Shaping an antibody interface against a Nocardia phosphopantetheine-binding protein

A proline ends the target chain, its ring closing a short, charged tail of one aspartate and two arginines. The target is a phosphopantetheine-binding protein from an unclassified Nocardia, possibly a single domain of it, and the binder is an antibody Fv. All structures and effects described here are computed predictions, and real binding may differ.

The target sequence is: MTATTTKVASYITSSFARDLVGTELPGDADLHAMGIVNSLGLVRLVSWVGQEFDIPVAELDFTPDQFHTVDRIVEFIRIHTDRRP

The starting Fv is: VH: QVQLLQSGAELVRPGASVTLSCKASGYLFIGFYTHWVKQTPVRGLDWIGAFKAYNNKTASNQKVKGRAILTADKSSSTAYMELRSLTSEDSAVYYCTRFVREPDEFVWGTGTTVTVSS VL: DVLMTQTPLSLPVSLGGQASISCRSSQSVLDEDGDTLLEWYLQKPGQSPKLLIYKASNRASGVPDRFSGSGSGTDFTLKISRVETEDLGVYYCFQGEHSPFTFGGGTKLEIK

Antibody residues carry H: or L: for the heavy or light chain, target residues have no prefix, and numbering is sequential along each chain. At the outset, Pro85 lies against H:Tyr33, H:His35, H:Trp47, H:Ala59 and L:Phe101. Arg83 pairs with L:Glu39, Asp54 meets the lysines of CDR-H2, and CDR-L1 reaches the target's N-terminus. Each step mutates the template, the best design so far, and is judged against it.

The first step, H:Arg101→Asn in CDR-H3, is predicted to stabilize the complex. The arginine hydrogen bonds to the backbone of Arg78 and Thr81, but in packing against Arg78 it brings like charges together. Asparagine only grazes Arg83, while H:Lys52 gains a salt bridge to Asp82. Relief from repulsion probably outweighs the lost bonds, and the mutation enters the template.

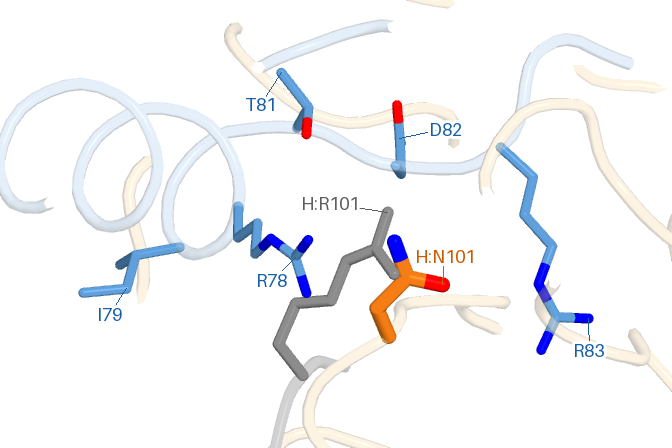
H:Arg101→Asn is shown with the old side chain in gray, the new one in orange and target residues Arg78 to Arg83 in blue. Dashes in these pictures mark polar contacts in a single prediction; a bond that most other predictions lack is treated as absent in the text.

Combining H:Gly31→Leu, H:Tyr33→Ile and L:Phe94→Leu is predicted to destabilize the complex severely. In the template, H:Tyr33 of CDR-H1 bonds to Asp82 through its backbone and rests against Asp82 and Pro85, whereas the other two residues scarcely reach the target. The variant cannot be placed reliably, so its contacts offer no explanation, and it is discarded.

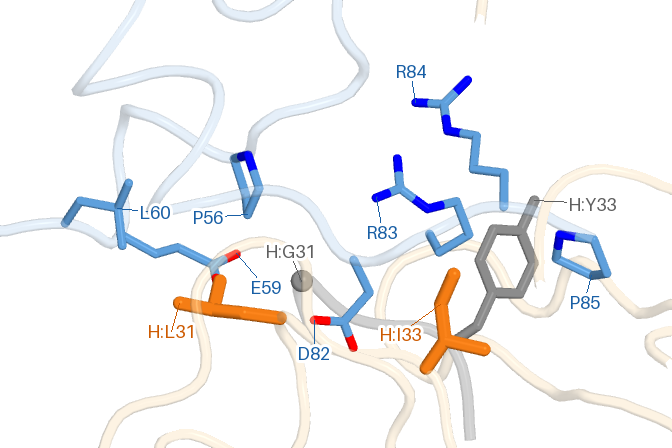
H:Tyr33→Ile and H:Gly31→Leu appear with Pro56, Glu59, Leu60 and Asp82 to Pro85.

With H:Gly31→Asn, H:Tyr54→Trp and H:Phe106→Gln, the prediction is a less stable complex. The asparagine meets Pro56 and bonds to the His80 backbone, and the tryptophan keeps Pro56 while trading Ile55 for Glu59. H:Leu28 loses Glu59, and the glutamine gives up a faint contact with Arg83. The new bond apparently fails to repay the other changes, and the template stands.

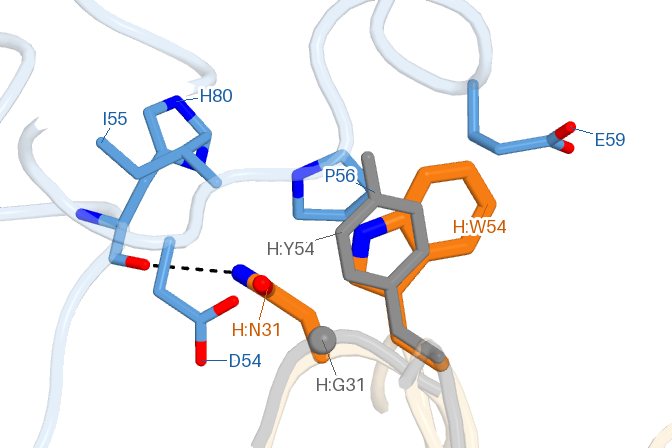
H:Tyr54→Trp and H:Gly31→Asn are drawn with Asp54, Ile55, Pro56, Glu59 and His80.

On its own, H:Phe32→His in CDR-H1 is predicted to destabilize the complex. Phenylalanine lies across His80, Thr81 and Asp82, while histidine contacts only Asp82, albeit with a hydrogen bond. H:Lys52 also loses its salt bridge, and H:Phe99 its packing with Arg83. Broad coverage seems more valuable here than a polar bond, and phenylalanine stays.

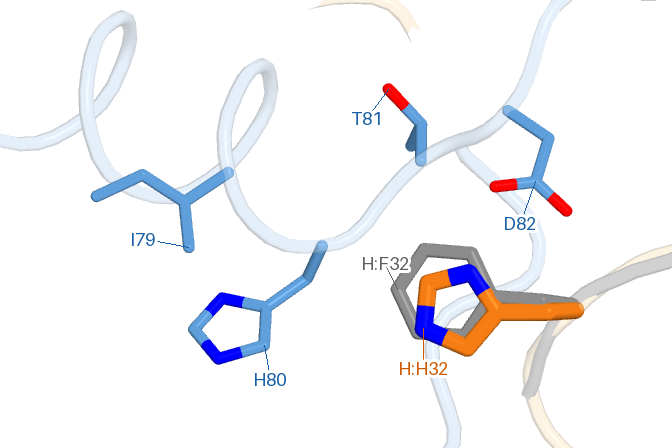
H:Phe32→His is shown beside Ile79, His80, Thr81 and Asp82.

The next step, H:Asn101→Leu, is likewise predicted to destabilize the complex and is dropped. Both side chains merely brush Arg83, so the contacts do not account for the difference. A small polar amide may simply suit these charged surroundings better than a hydrocarbon.

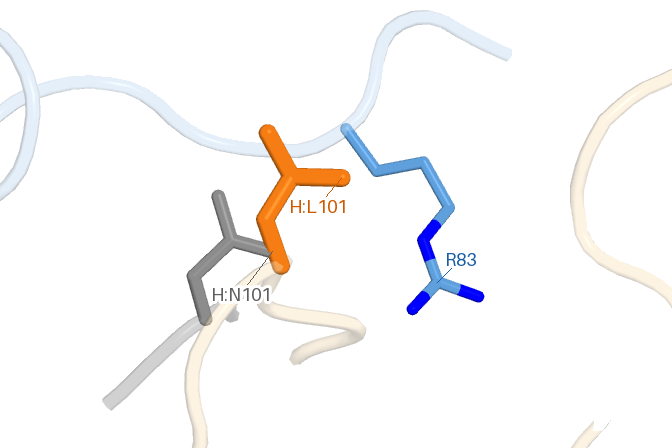
H:Asn101→Leu is drawn with Arg83.

For H:Phe106→Asp, further along CDR-H3, destabilization is again predicted. The ring's light touch on Arg83 disappears, and the aspartate forms no lasting contact despite its complementary charge. H:Asn101 gains a bond to Thr81 and contact with Asp82, but this does not compensate. The phenylalanine, which is retained, may provide nonpolar support for the loop.

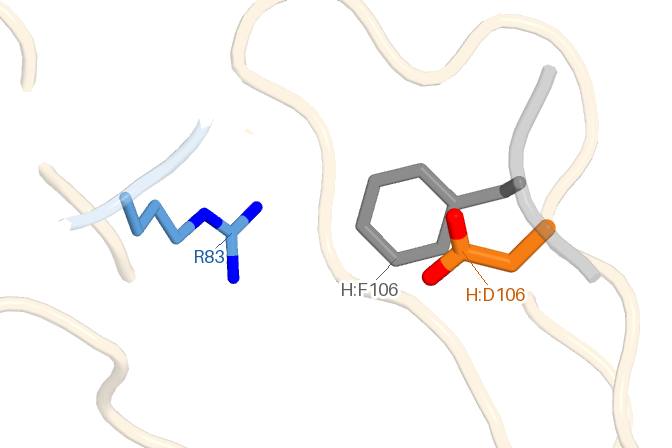
H:Phe106→Asp appears with Arg83.

Together, H:Asn101→Glu and L:Asp33→Lys are predicted to destabilize the complex. L:Asp33 in CDR-L1 sits against Thr2 and bonds to the backbone of Ala3 and Thr4; lysine keeps none of this, and L:Glu32 loses Ala3 as well. The glutamate only skims Arg78 and Thr81. Aspartate suits the exposed amides at the start of a helix, so its removal is a plausible cause, although the mutations are not separated. Neither is kept.

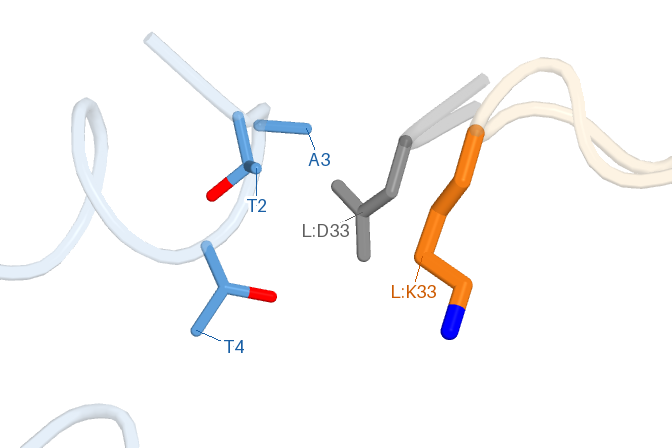
L:Asp33→Lys is shown with Thr2, Ala3 and Thr4.

Pairing H:Tyr54→Phe with H:Glu102→Ile is predicted to stabilize the complex, and both join the template. Without its hydroxyl, the CDR-H2 ring adds Asp54 to its contacts with Ile55 and Pro56. In CDR-H3, a glutamate that hardly reaches Arg78 gives way to an isoleucine lying against Ile79, and the H:Asn101 backbone gains a bond to Arg78. Better nonpolar packing is a likely reason, though the share of each mutation is unknown.

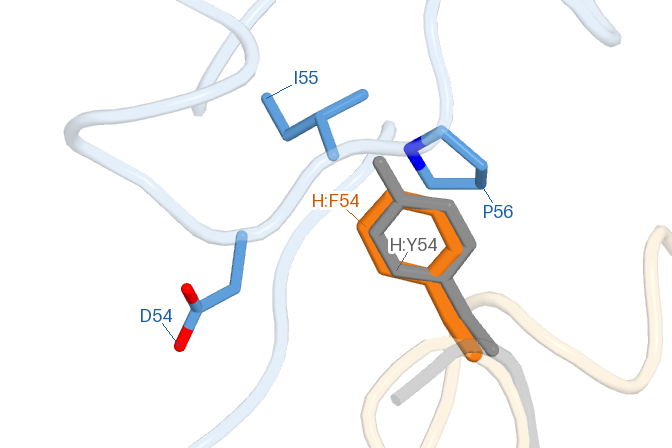
H:Tyr54→Phe is drawn beside Asp54, Ile55 and Pro56.

A step with H:Glu105→Arg and L:Phe101→Trp is predicted to destabilize the complex and is set aside. Neither residue at H:105 steadily touches the target, and the tryptophan in CDR-L3 covers Arg83 and Pro85 as phenylalanine does. H:Asp104 gains a salt bridge to Arg83, while the H:Asn101 backbone loses its bond to Arg78. This mixed exchange leaves the cause unclear.

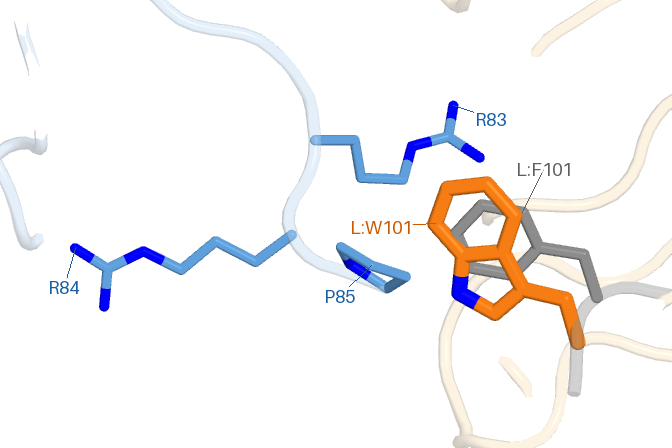
L:Phe101→Trp appears with Arg83, Arg84 and Pro85.

When H:Tyr33→Glu, H:Lys57→His and H:Phe106→Asp are introduced together, they are predicted to destabilize the complex greatly. No dependable binding geometry emerges, and the template is unchanged. The mutations remove the ring against Asp82 and Pro85, a lysine paired with Asp54 and the ring near Arg83. Added negative charge near the target's aspartates may compound these losses.

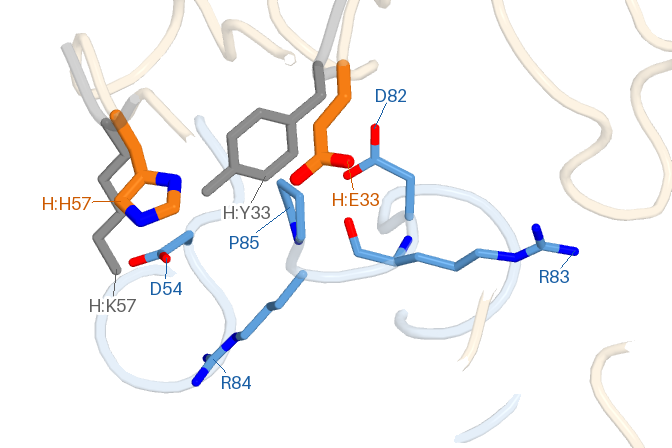
H:Tyr33→Glu and H:Lys57→His are laid onto the template's pose, with Asp54 and Asp82 to Pro85.

The set H:Phe99→Leu, L:Leu37→Arg and L:Phe101→Tyr is also predicted to be strongly destabilizing and is rejected. Leucine loses the packing of H:Phe99 against Arg83, and the new arginine puts a positive charge beside that same residue. The tyrosine preserves its ring contacts and adds bonds to the backbone of Arg83 and Arg84, but H:Ile30 leaves Pro56 and H:Phe54 leaves Asp54. A poorer environment for Arg83 is a reasonable reading of the joint effect.

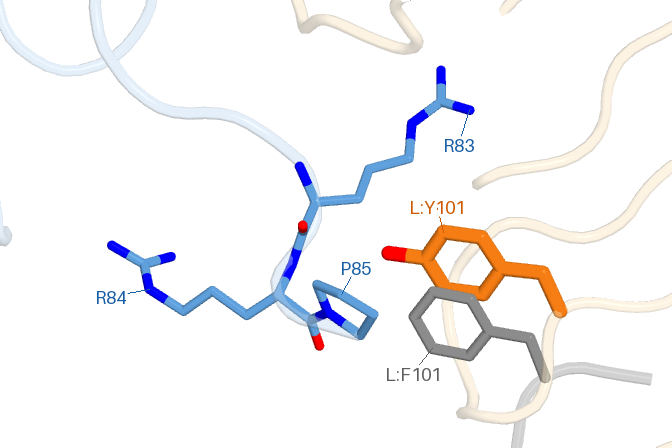
L:Phe101→Tyr is shown with Arg83, Arg84 and Pro85.

Next come H:Ile102→Tyr and L:Glu32→Asp, which are predicted to destabilize the complex. The tyrosine keeps Ile79, reaches Arg78 and bonds to Glu75; the shorter acid nearly leaves Ala3, while L:Asp33 gains bonds to Thr4. However, H:Phe32 loses Thr81 and the H:Asn101 backbone releases Arg78. The larger ring may unsettle its neighbours, and the pair is not carried forward.

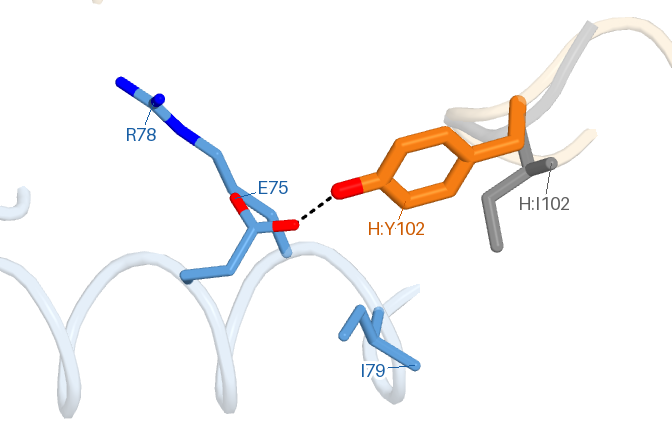
H:Ile102→Tyr is drawn with Glu75, Arg78 and Ile79.

Made alone, H:Tyr33→Ile is predicted to destabilize the complex by a wide margin. Isoleucine touches Arg84 instead of Asp82 and Pro85, and the backbone bond to Asp82 vanishes. H:Lys52 loses its salt bridge and H:Phe99 its packing, though each gains a bond to the target backbone. The tyrosine, which stays, appears to hold the tail in register, and its removal could be enough to explain both earlier steps that replace it.

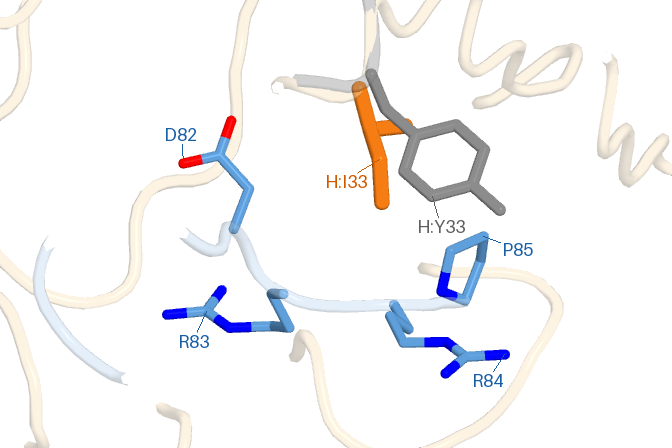
H:Tyr33→Ile appears beside Asp82, Arg83, Arg84 and Pro85.

For L:Phe101→Ser, a large destabilization is predicted too. Serine keeps neither Arg83 nor Pro85, and new contacts elsewhere, including a bond from L:Ser99 to the Pro85 backbone, do not make up for it. The tail seems to need a broad nonpolar surface here, and the template keeps its phenylalanine.

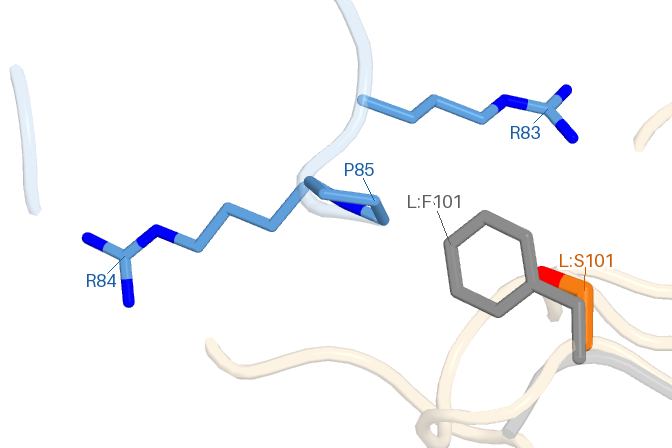
L:Phe101→Ser is drawn with Arg83, Arg84 and Pro85.

In CDR-H2, H:Lys52→Arg is predicted to stabilize the complex and is adopted. Whereas lysine pairs with Asp82, arginine lies against Asp54 and forms a salt bridge there, as H:Lys57 loses its own. H:Phe99 exchanges packing for a backbone-to-backbone bond with Arg83, H:Val100 meets Asp82, and H:Phe106 closes on Arg83. The flat guanidinium group suits a carboxylate, and the gain may reflect both this pairing and the resettled tail.

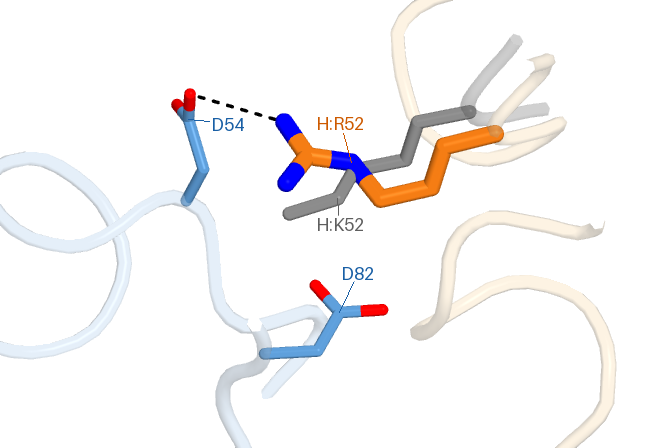
H:Lys52→Arg is shown with Asp54 and Asp82.

Jointly, H:Asn55→Arg, H:Phe106→Met and L:Glu32→Asp are predicted to stabilize the complex, giving a new template. The asparagine only hydrogen bonds to Asp54, while arginine rests against it, forms a salt bridge and also bonds to Gln51. Methionine makes slight contact with Arg83, against which H:Phe99 packs once more. The light chain gives up some contact with Ala3, Thr4 and Arg84. The contacts suggest a gain around Asp54, but no variant isolates any of the three mutations.

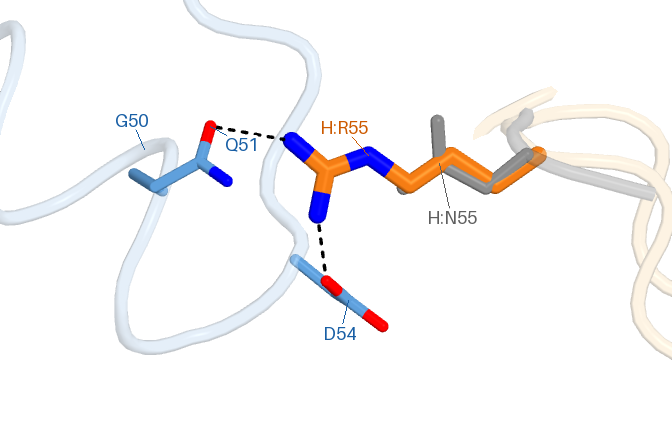
H:Asn55→Arg appears with Gly50, Gln51 and Asp54.

The combination of H:Arg55→Tyr and L:Gly96→Trp is predicted to destabilize the complex sharply and is not kept. Tyrosine removes the charge that pairs with Asp54, and tryptophan adds bulk where a CDR-L3 glycine just reaches Arg83. Either could be responsible, as the variant has no trustworthy placement to examine.

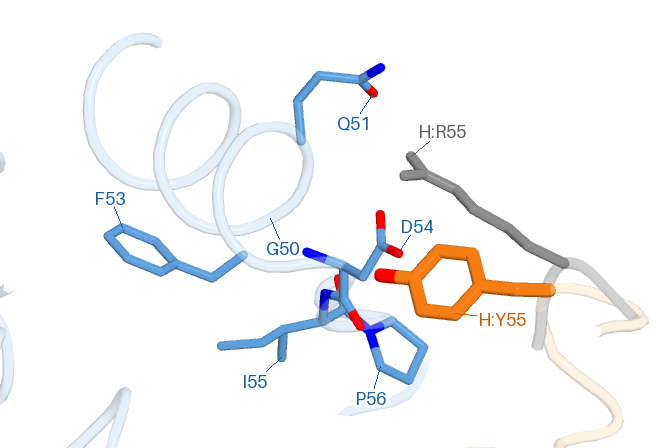
H:Arg55→Tyr is laid onto the template's pose, with Gly50, Gln51 and Phe53 to Pro56.

The best design overall therefore carries H:Lys52→Arg, H:Tyr54→Phe, H:Asn55→Arg, H:Arg101→Asn, H:Glu102→Ile, H:Phe106→Met and L:Glu32→Asp. Its interface is confidently modelled, and its complex is predicted to be far more stable than the starting one.

Its sequence is: VH: QVQLLQSGAELVRPGASVTLSCKASGYLFIGFYTHWVKQTPVRGLDWIGAFRAFRNKTASNQKVKGRAILTADKSSSTAYMELRSLTSEDSAVYYCTRFVNIPDEMVWGTGTTVTVSS VL: DVLMTQTPLSLPVSLGGQASISCRSSQSVLDDDGDTLLEWYLQKPGQSPKLLIYKASNRASGVPDRFSGSGSGTDFTLKISRVETEDLGVYYCFQGEHSPFTFGGGTKLEIK

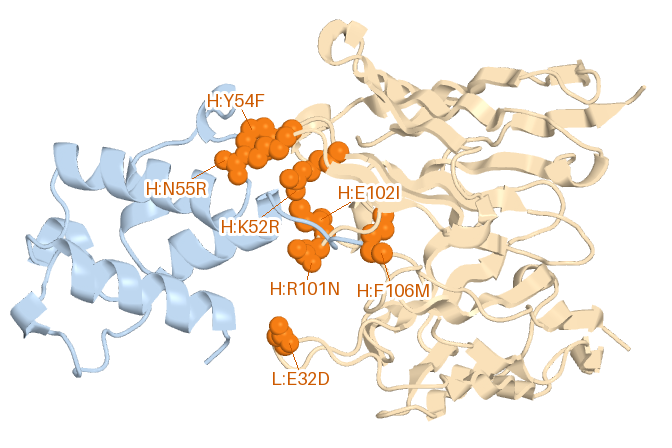
The whole final complex is shown with the target in pale blue, the binder in pale orange and the side chains that differ from the start as orange spheres.

The predictions favor a binder that holds the tail, Asp82 to Pro85, among aromatic rings. Single mutations support tyrosine at H:33 and phenylalanine at L:101 most strongly, and phenylalanine at H:32 as well, while H:Phe99 and the acid L:Glu39 attend to Arg83. Around Asp54 they favor arginine at H:52 and, on evidence from combined mutations, arginine at H:55 and phenylalanine at H:54. Along Arg78 and Ile79, the preference is for asparagine at H:101, which ultimately bonds to the backbone of Arg78 and Thr81, and probably isoleucine at H:102. A nonpolar residue at H:106 and aspartate at L:33 also seem preferable. The predictions argue against removing the rings around the tail, placing positive charge at H:101 or possibly L:37, and trading established packing for an extra hydrogen bond.